The target is glutaredoxin from Gammaproteobacteria.

Target sequence: MAQFKPVTIYTTEFCPYCIRAKRLLEAKGASFEEIKVDFNAALRQEMMQKSGRRTVPQIWVGEEHVGGCDELYGLERAGTLDALLQSGASDESVSPS

Starting minibinder sequence: PRPSRRARLRRAVRLFRRVARRPGAAGMFRRFRRVTGLEPTDAAARAVFSRMSDDEIDDLIDSYRRA

The two are predicted to dock like this:
Amino acid sequence: MAQFKPVTIYTTEFCPYCIRAKRLLEAKGASFEEIKVDFNAALRQEMMQKSGRRTVPQIWVGEEHVGGCDELYGLERAGTLDALLQSGASDESVSPS
Amino acid sequence: PRPSRRARLRRAVRLFRRVARRPGAAGMFRRFRRVTGLEPTDAAARAVFSRMSDDEIDDLIDSYRRA
Repeated sequence: MAQFKPVTIYTTEFCPYCIRAKRLLEAKGASFEEIKVDFNAALRQEMMQKSGRRTVPQIWVGEEHVGGCDELYGLERAGTLDALLQSGASDESVSPS
Repeated sequence: PRPSRRARLRRAVRLFRRVARRPGAAGMFRRFRRVTGLEPTDAAARAVFSRMSDDEIDDLIDSYRRA
């Protein structure tokens, strides 16, 4: 059982970068919530407000805005994508004493 | 002068078809058929994309130019 952070990706149907980004996430075994913004100006505006960007895809891992496809693949090339996708590894149930 | 919405829409359609021929975009025309029920002609793509807002069209163009 992998402990992955929640992943959210905003997409449109005809964006080649969206297809490529999803392929990488699938290859990592990460499940993700896909939010399709095709023909939906209000939902696209919500994406733009949350990301500060106009383009798809836009990807969050947990609360961290990764960016788009290039940024996601950049993390993979740097060897850091797996660590980002995981839930931080350390047990956050710190014992208050 | 800035291109009209109609000119930007035509550009988006041309770029979509060019991008769909690239090796990394395999299946884009198959996806268009599945989603729309239409053959991916210029006229069909224009009809589908014409429902986009101006922001959506500009975003798509920017995305395709970087592809």

All structures here, and all verdicts on whether binding strengthens, weakens or holds, are computed rather than measured.

What happens when the starting binder, the first baseline, takes D59E in helix 4? The replacement is disfavored by the calculation. D59 forms a salt bridge with target R44 and rests against target T55. Glutamate keeps the charge but is one methylene longer, so reach may matter here. The variant cannot be placed reliably on the target, which leaves its contacts unknown, and D59 stays.

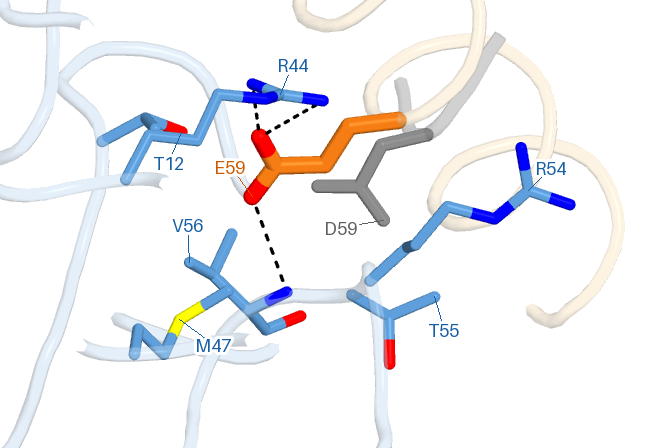
D59E near target T12, R44, M47, R54, T55 and V56, with the old side chain in gray, the new one in orange and target residues in blue. Each close-up shows one of several predicted models, with close polar atoms joined by dashes; only those that persist from model to model count as bonds in the text.

How does M28V, in the binder's helix 2, fare? The calculation disfavors it. The flexible M28 lies across target F14, P16 and I19, a nonpolar patch that a short, branched valine may be unable to span. No dependable model of the new complex is available to confirm this, and the baseline stands.

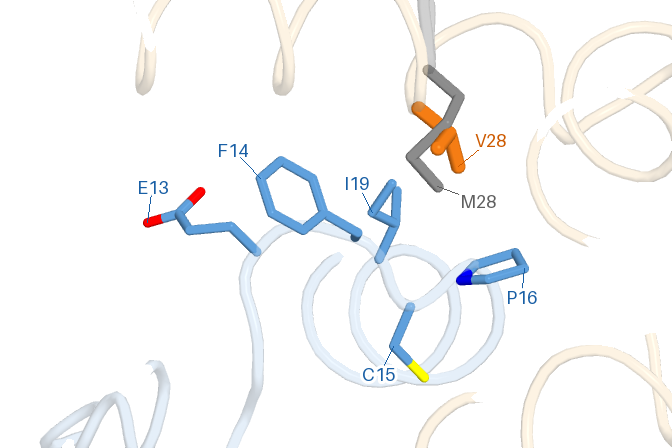
M28V beside target E13, F14, C15, P16 and I19.

What does F16I do in helix 1? It is strongly disfavored, and F16 is kept. Binder F16 only grazes target F14, and the variant's position on the target is uncertain. So faint a contact hardly explains the loss; the ring may also support the packing of the binder's own helices.

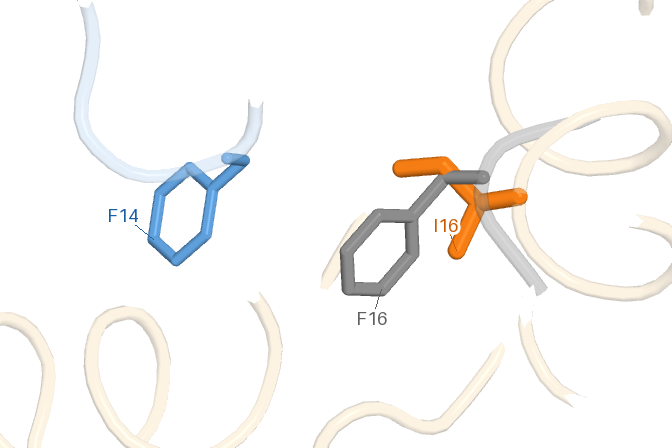
F16I with target F14, the variant laid onto the earlier design's pose.

And A67V, at the binder's C-terminus? This round is favored by the calculation, and V67 enters the baseline. Alanine touches target P16 and Y17, with a backbone hydrogen bond to Y17. Valine touches both without that bond in this model, and its extra nonpolar surface plausibly suits the two rings. Elsewhere, binder D59 gains a salt bridge with target R54, while binder V19 leaves target P16.

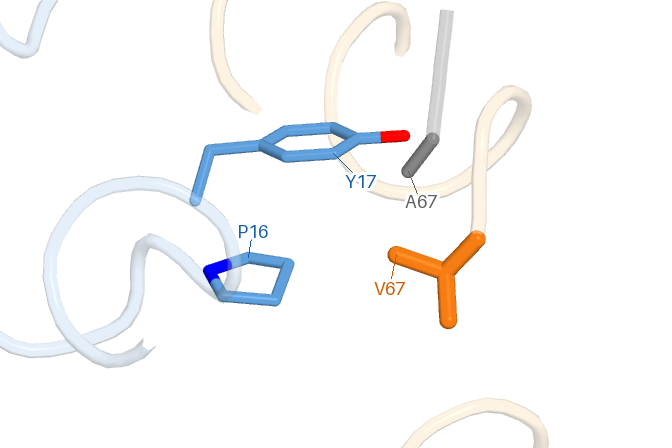
A67V against target P16 and Y17.

What comes of E56V, which trades an acid for a small nonpolar group in helix 4? The calculation strongly favors it, and it is carried forward. E56 hydrogen-bonds to the backbone of target F39 and leans on target R44, whereas valine only brushes target T12, V37, D38 and R44. Binder D55 now lies against R44 and forms a salt bridge with it, while binder D59 gives up both its salt bridges and meets target T55. The gain may owe more to this rearrangement than to valine's own light contacts.

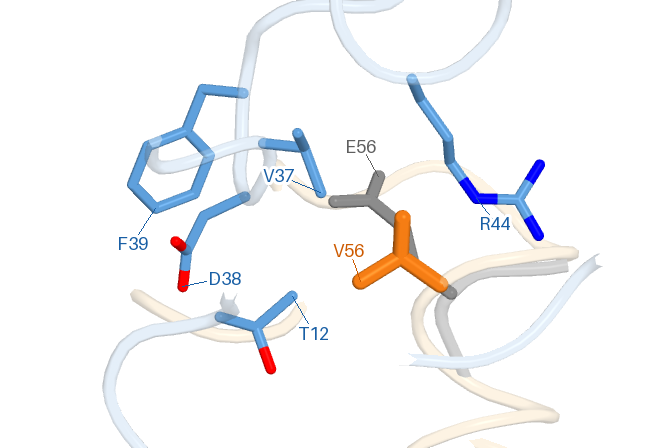
E56V among target T12, V37, D38, F39 and R44.

How do Y64F in helix 4 and V67L in the tail perform together? The pair is strongly disfavored, and neither is kept. F64 still touches target P16 but lacks the hydroxyl of Y64, and the hydrogen bond to the backbone of target F14 disappears. L67 also keeps P16 but loses target Y17, with which V67 has both packing and, in the current baseline, a backbone hydrogen bond. Binder L60 newly reaches F14. Either replacement, or both, could be responsible.

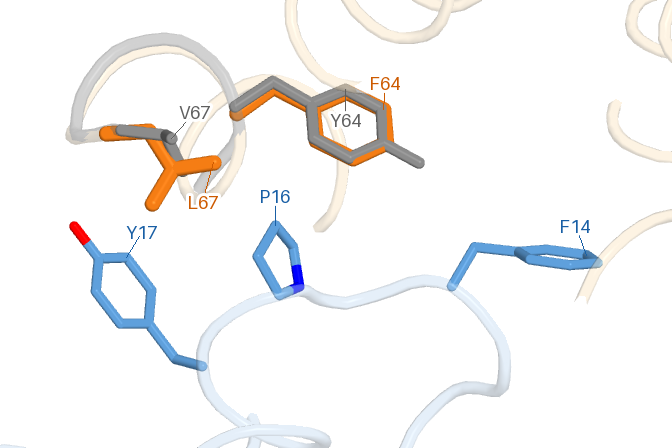
V67L and Y64F with target F14, P16 and Y17.

What if G27V adds a side chain to helix 2? The calculation disfavors the addition, so glycine remains. G27 has no lasting contact with the target, and valine merely skims target I19 and R23, while the backbone hydrogen bond from binder V67 to target Y17 is lost. The added bulk may shift the binder without burying enough surface to compensate.

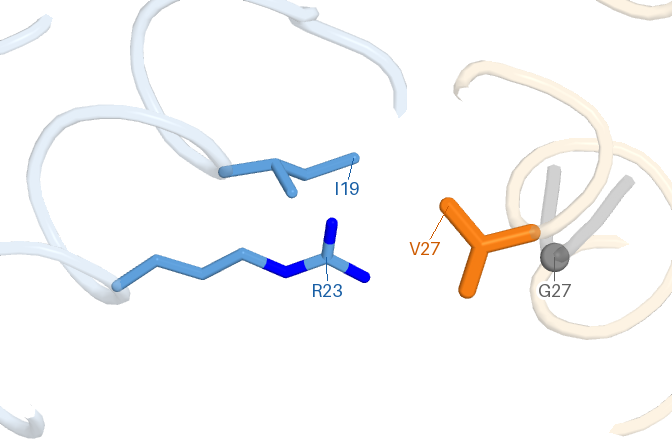
G27V near target I19 and R23.

What follows from combining L60F in helix 4 with R66M in the tail? This combination is strongly disfavored and set aside. L60 sits against target C15. R66 lies along target Y17, hydrogen-bonds to it through the backbone and forms a salt bridge with target D70. Methionine cannot supply that charge, and phenylalanine may crowd C15, but the two effects are not separated and the variant has no trustworthy placement.

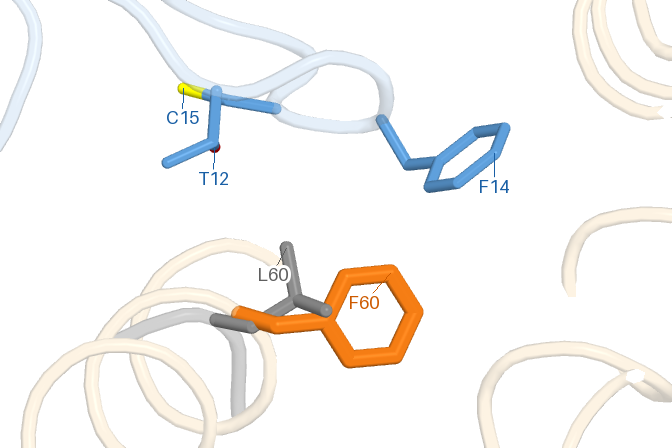
L60F with target T12, F14 and C15.

How does the binder respond to R46L in helix 3? The calculation strongly disfavors it, and the baseline is unchanged. R46 makes no consistent contact with the target, and the variant yields no reliable complex, so the contacts do not explain this result.

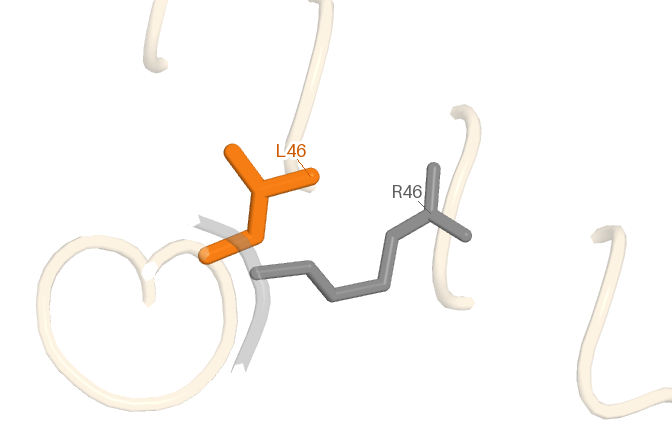
R46L, with the variant laid onto the earlier design's pose and no target residue close enough to be drawn.

What about L60W on its own? It is strongly disfavored, and leucine stays. The side chain that meets target C15 becomes a large double ring, and the bound arrangement becomes uncertain. Limited room beside C15 would fit both this round and the one containing L60F.

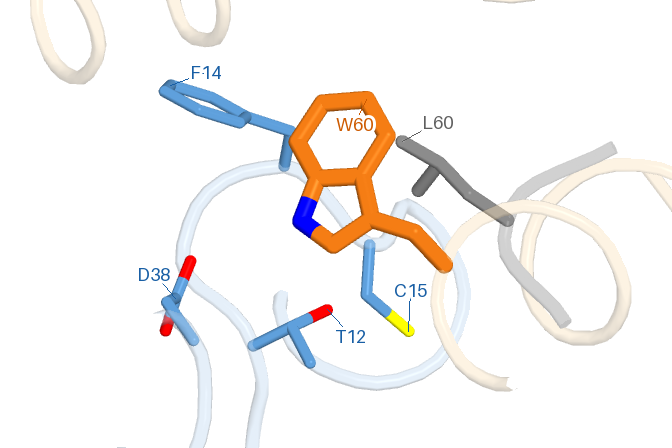
L60W alongside target T12, F14, C15 and D38.

Where does D55F, in helix 4, leave the design? The replacement is strongly disfavored by the calculation and is dropped. Phenylalanine still lies against target R44 but cannot form aspartate's salt bridge. Binder R51 also loses target F39 and binder D59 loses target T55, although binder M52 and L60 gain target F14. This suggests that packing near R44 is a poor substitute for pairing with its charge.

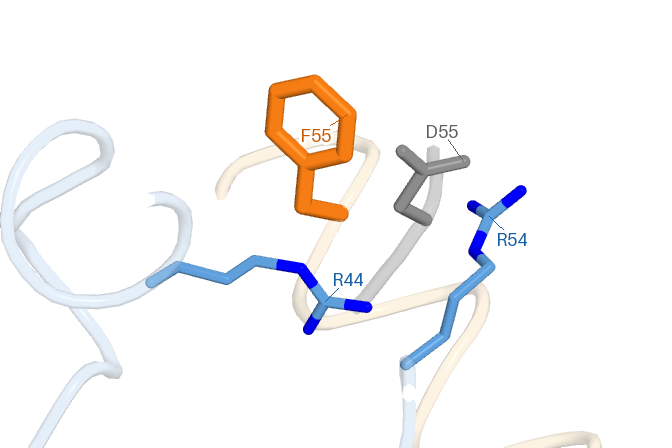
D55F facing target R44 and R54.

What is the effect of R51K in helix 3 together with the reversion V67A? The calculation disfavors the pair, so R51 and V67 remain. Arginine rests on target F39, which lysine scarcely reaches, perhaps because it lacks the flat guanidinium group that suits an aromatic ring. Alanine keeps valine's contacts with target P16 and Y17, including the backbone hydrogen bond, but offers less surface. Both could contribute.

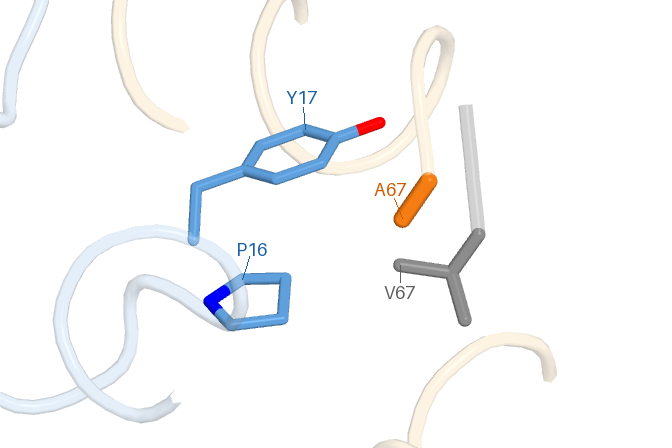
V67A next to target P16 and Y17.

How do R31I in helix 2 and L60M in helix 4 compare with the baseline? Together they are disfavored and go no further. I31 preserves arginine's packing with target F14 and I19 and removes a positive charge near target K22, but forfeits the salt bridge with target E13. M60 loses leucine's contact with target C15 and finds no steady alternative. Binder M52 gains F14, and binder M28 leaves I19. Since each replacement gives something up, neither can be singled out.

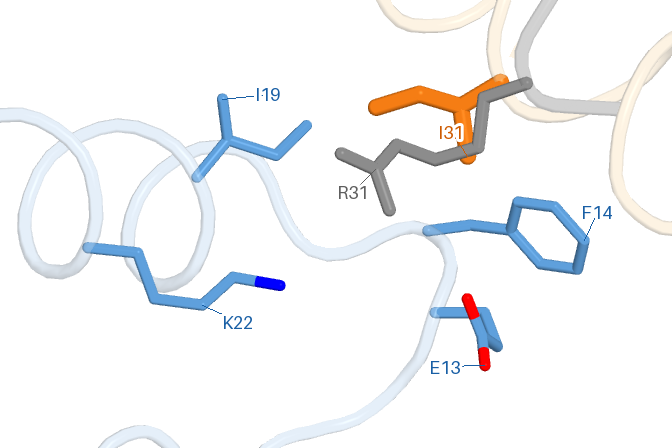
R31I with target E13, F14, I19 and K22.

What happens when M28Y accompanies the reversion V56E? The calculation strongly disfavors this round, and the baseline holds. M28 contacts target F14 and I19, while binder V56 lightly touches the patch around target R44; the variant's contacts cannot be assigned with confidence. Undoing the strongly favored E56V may be enough to account for the result, leaving the effect of tyrosine unclear.

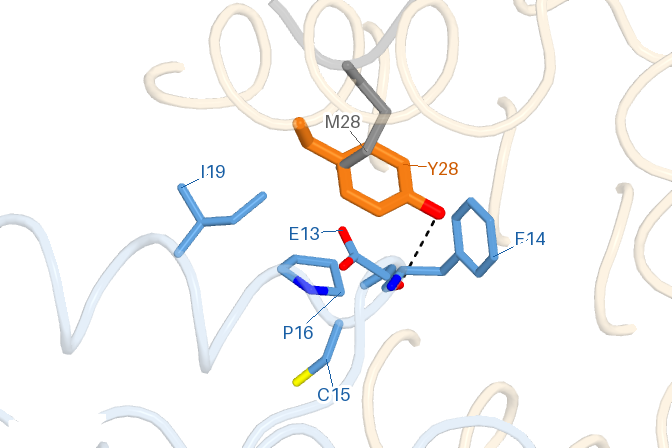
M28Y near target E13, F14, C15, P16 and I19.

And two leucines, F16L and M28L? They are strongly disfavored, and both are discarded. In this baseline, binder F16 and M28 both press against target F14, and M28 also reaches target I19. The variant has no dependable bound structure. Both positions stay nonpolar, as with F16I and M28V, which suggests that shape matters at one or both.

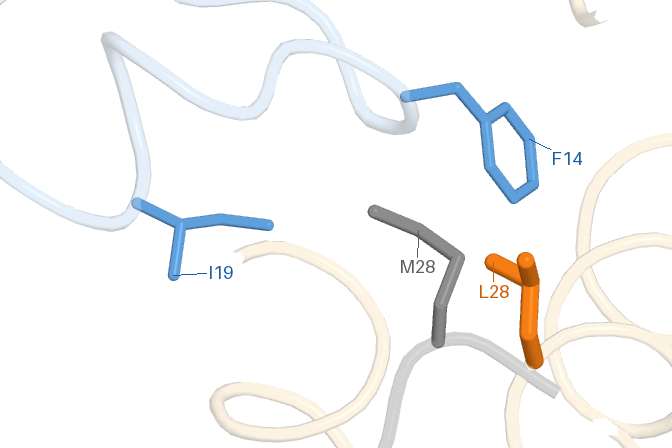
M28L beside target F14 and I19.

What results from R11L in helix 1 paired with R46L in helix 3? The pair is favored by the calculation and becomes the baseline. Neither position has a steady target contact before or after, yet the interface shifts. Binder V35 gains target P16, and binder T36 and L38 gain target F14, while binder M28 leaves F14 and I19 and binder R31 loses its salt bridge with target E13. The leucines may alter how the binder's helices settle together. R46L alone is strongly disfavored on the same baseline, so R11L makes the difference in its presence, though R11L is untested by itself.

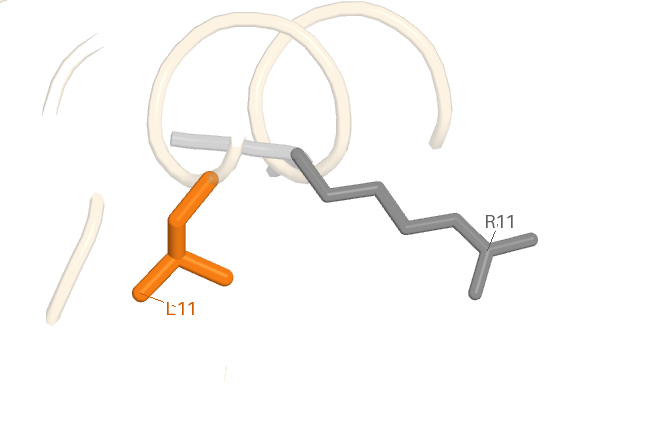
R11L, with the old binder laid onto the new pose and no target residue close enough to be drawn.

How do L38R, in the loop after helix 2, and S63I, in helix 4, turn out? The calculation disfavors them, and neither is adopted. R38 loses leucine's contact with target F14, while I63 keeps serine's contact with target Y17 and adds target C15. Binder T36 and A45 also leave F14, and binder V35 leaves target P16. Meanwhile, binder F16 and M28 return to F14, and binder R31 pairs again with target E13. A charge at position 38 may disrupt the nonpolar cluster around F14, but its effect is not isolated from that of S63I.

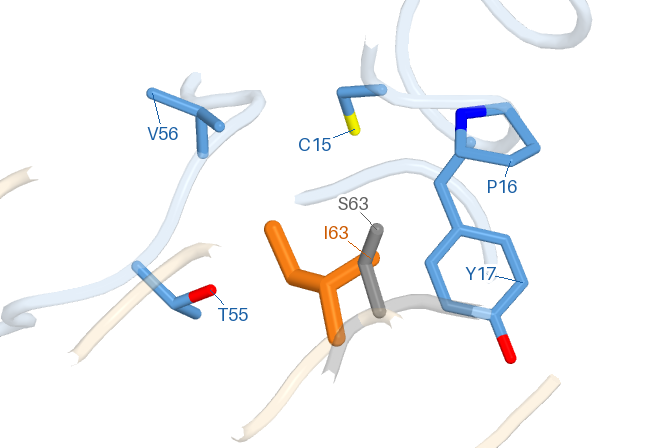
S63I with target C15, P16, Y17, T55 and V56.

The best design overall carries R11L, R46L, E56V and A67V. It is strongly favored over the start, and its interface is predicted with confidence.

Final sequence: PRPSRRARLRLAVRLFRRVARRPGAAGMFRRFRRVTGLEPTDAAALAVFSRMSDDVIDDLIDSYRRV

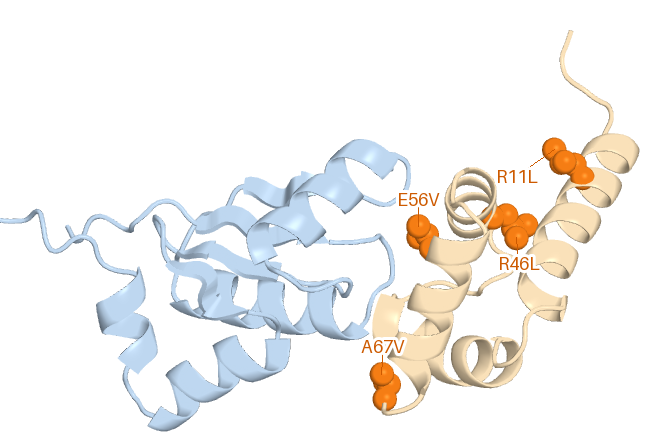
The whole final complex, with the target in pale blue, the binder in pale orange and the side chains that differ from the start as orange spheres.

The predictions favor a binder that surrounds target F14 with largely nonpolar side chains, here F32, T36, L38, A45, V48, F49 and L60. Leucine suits position 60, which also meets target C15. Target P16 is covered by binder V35, Y64 and V67, with the tyrosine also hydrogen-bonding to the backbone of target F14, and binder S63 meets target Y17. Valine is preferred to alanine at 67. Binder V48, R51 and M52 between them cover target E13, D38 and F39.

Near target R44 and R54, the predictions favor valine over glutamate at binder position 56, with short acidic side chains close by. D59 bridges to both arginines in the final model, and D55 pairs with R44 in an earlier one. Away from the interface, leucines at binder positions 11 and 46 are favored as a pair.

On the baselines tested, the binder changes to avoid are a longer acid at 59, phenylalanine at 55, tryptophan at 60, isoleucine at 16, valine at 27 or 28, and R46L alone. Removing the Y64 hydroxyl, removing the R66 charge and putting a charge at 38 also look unpromising for predicted binding, though each is seen only alongside another replacement.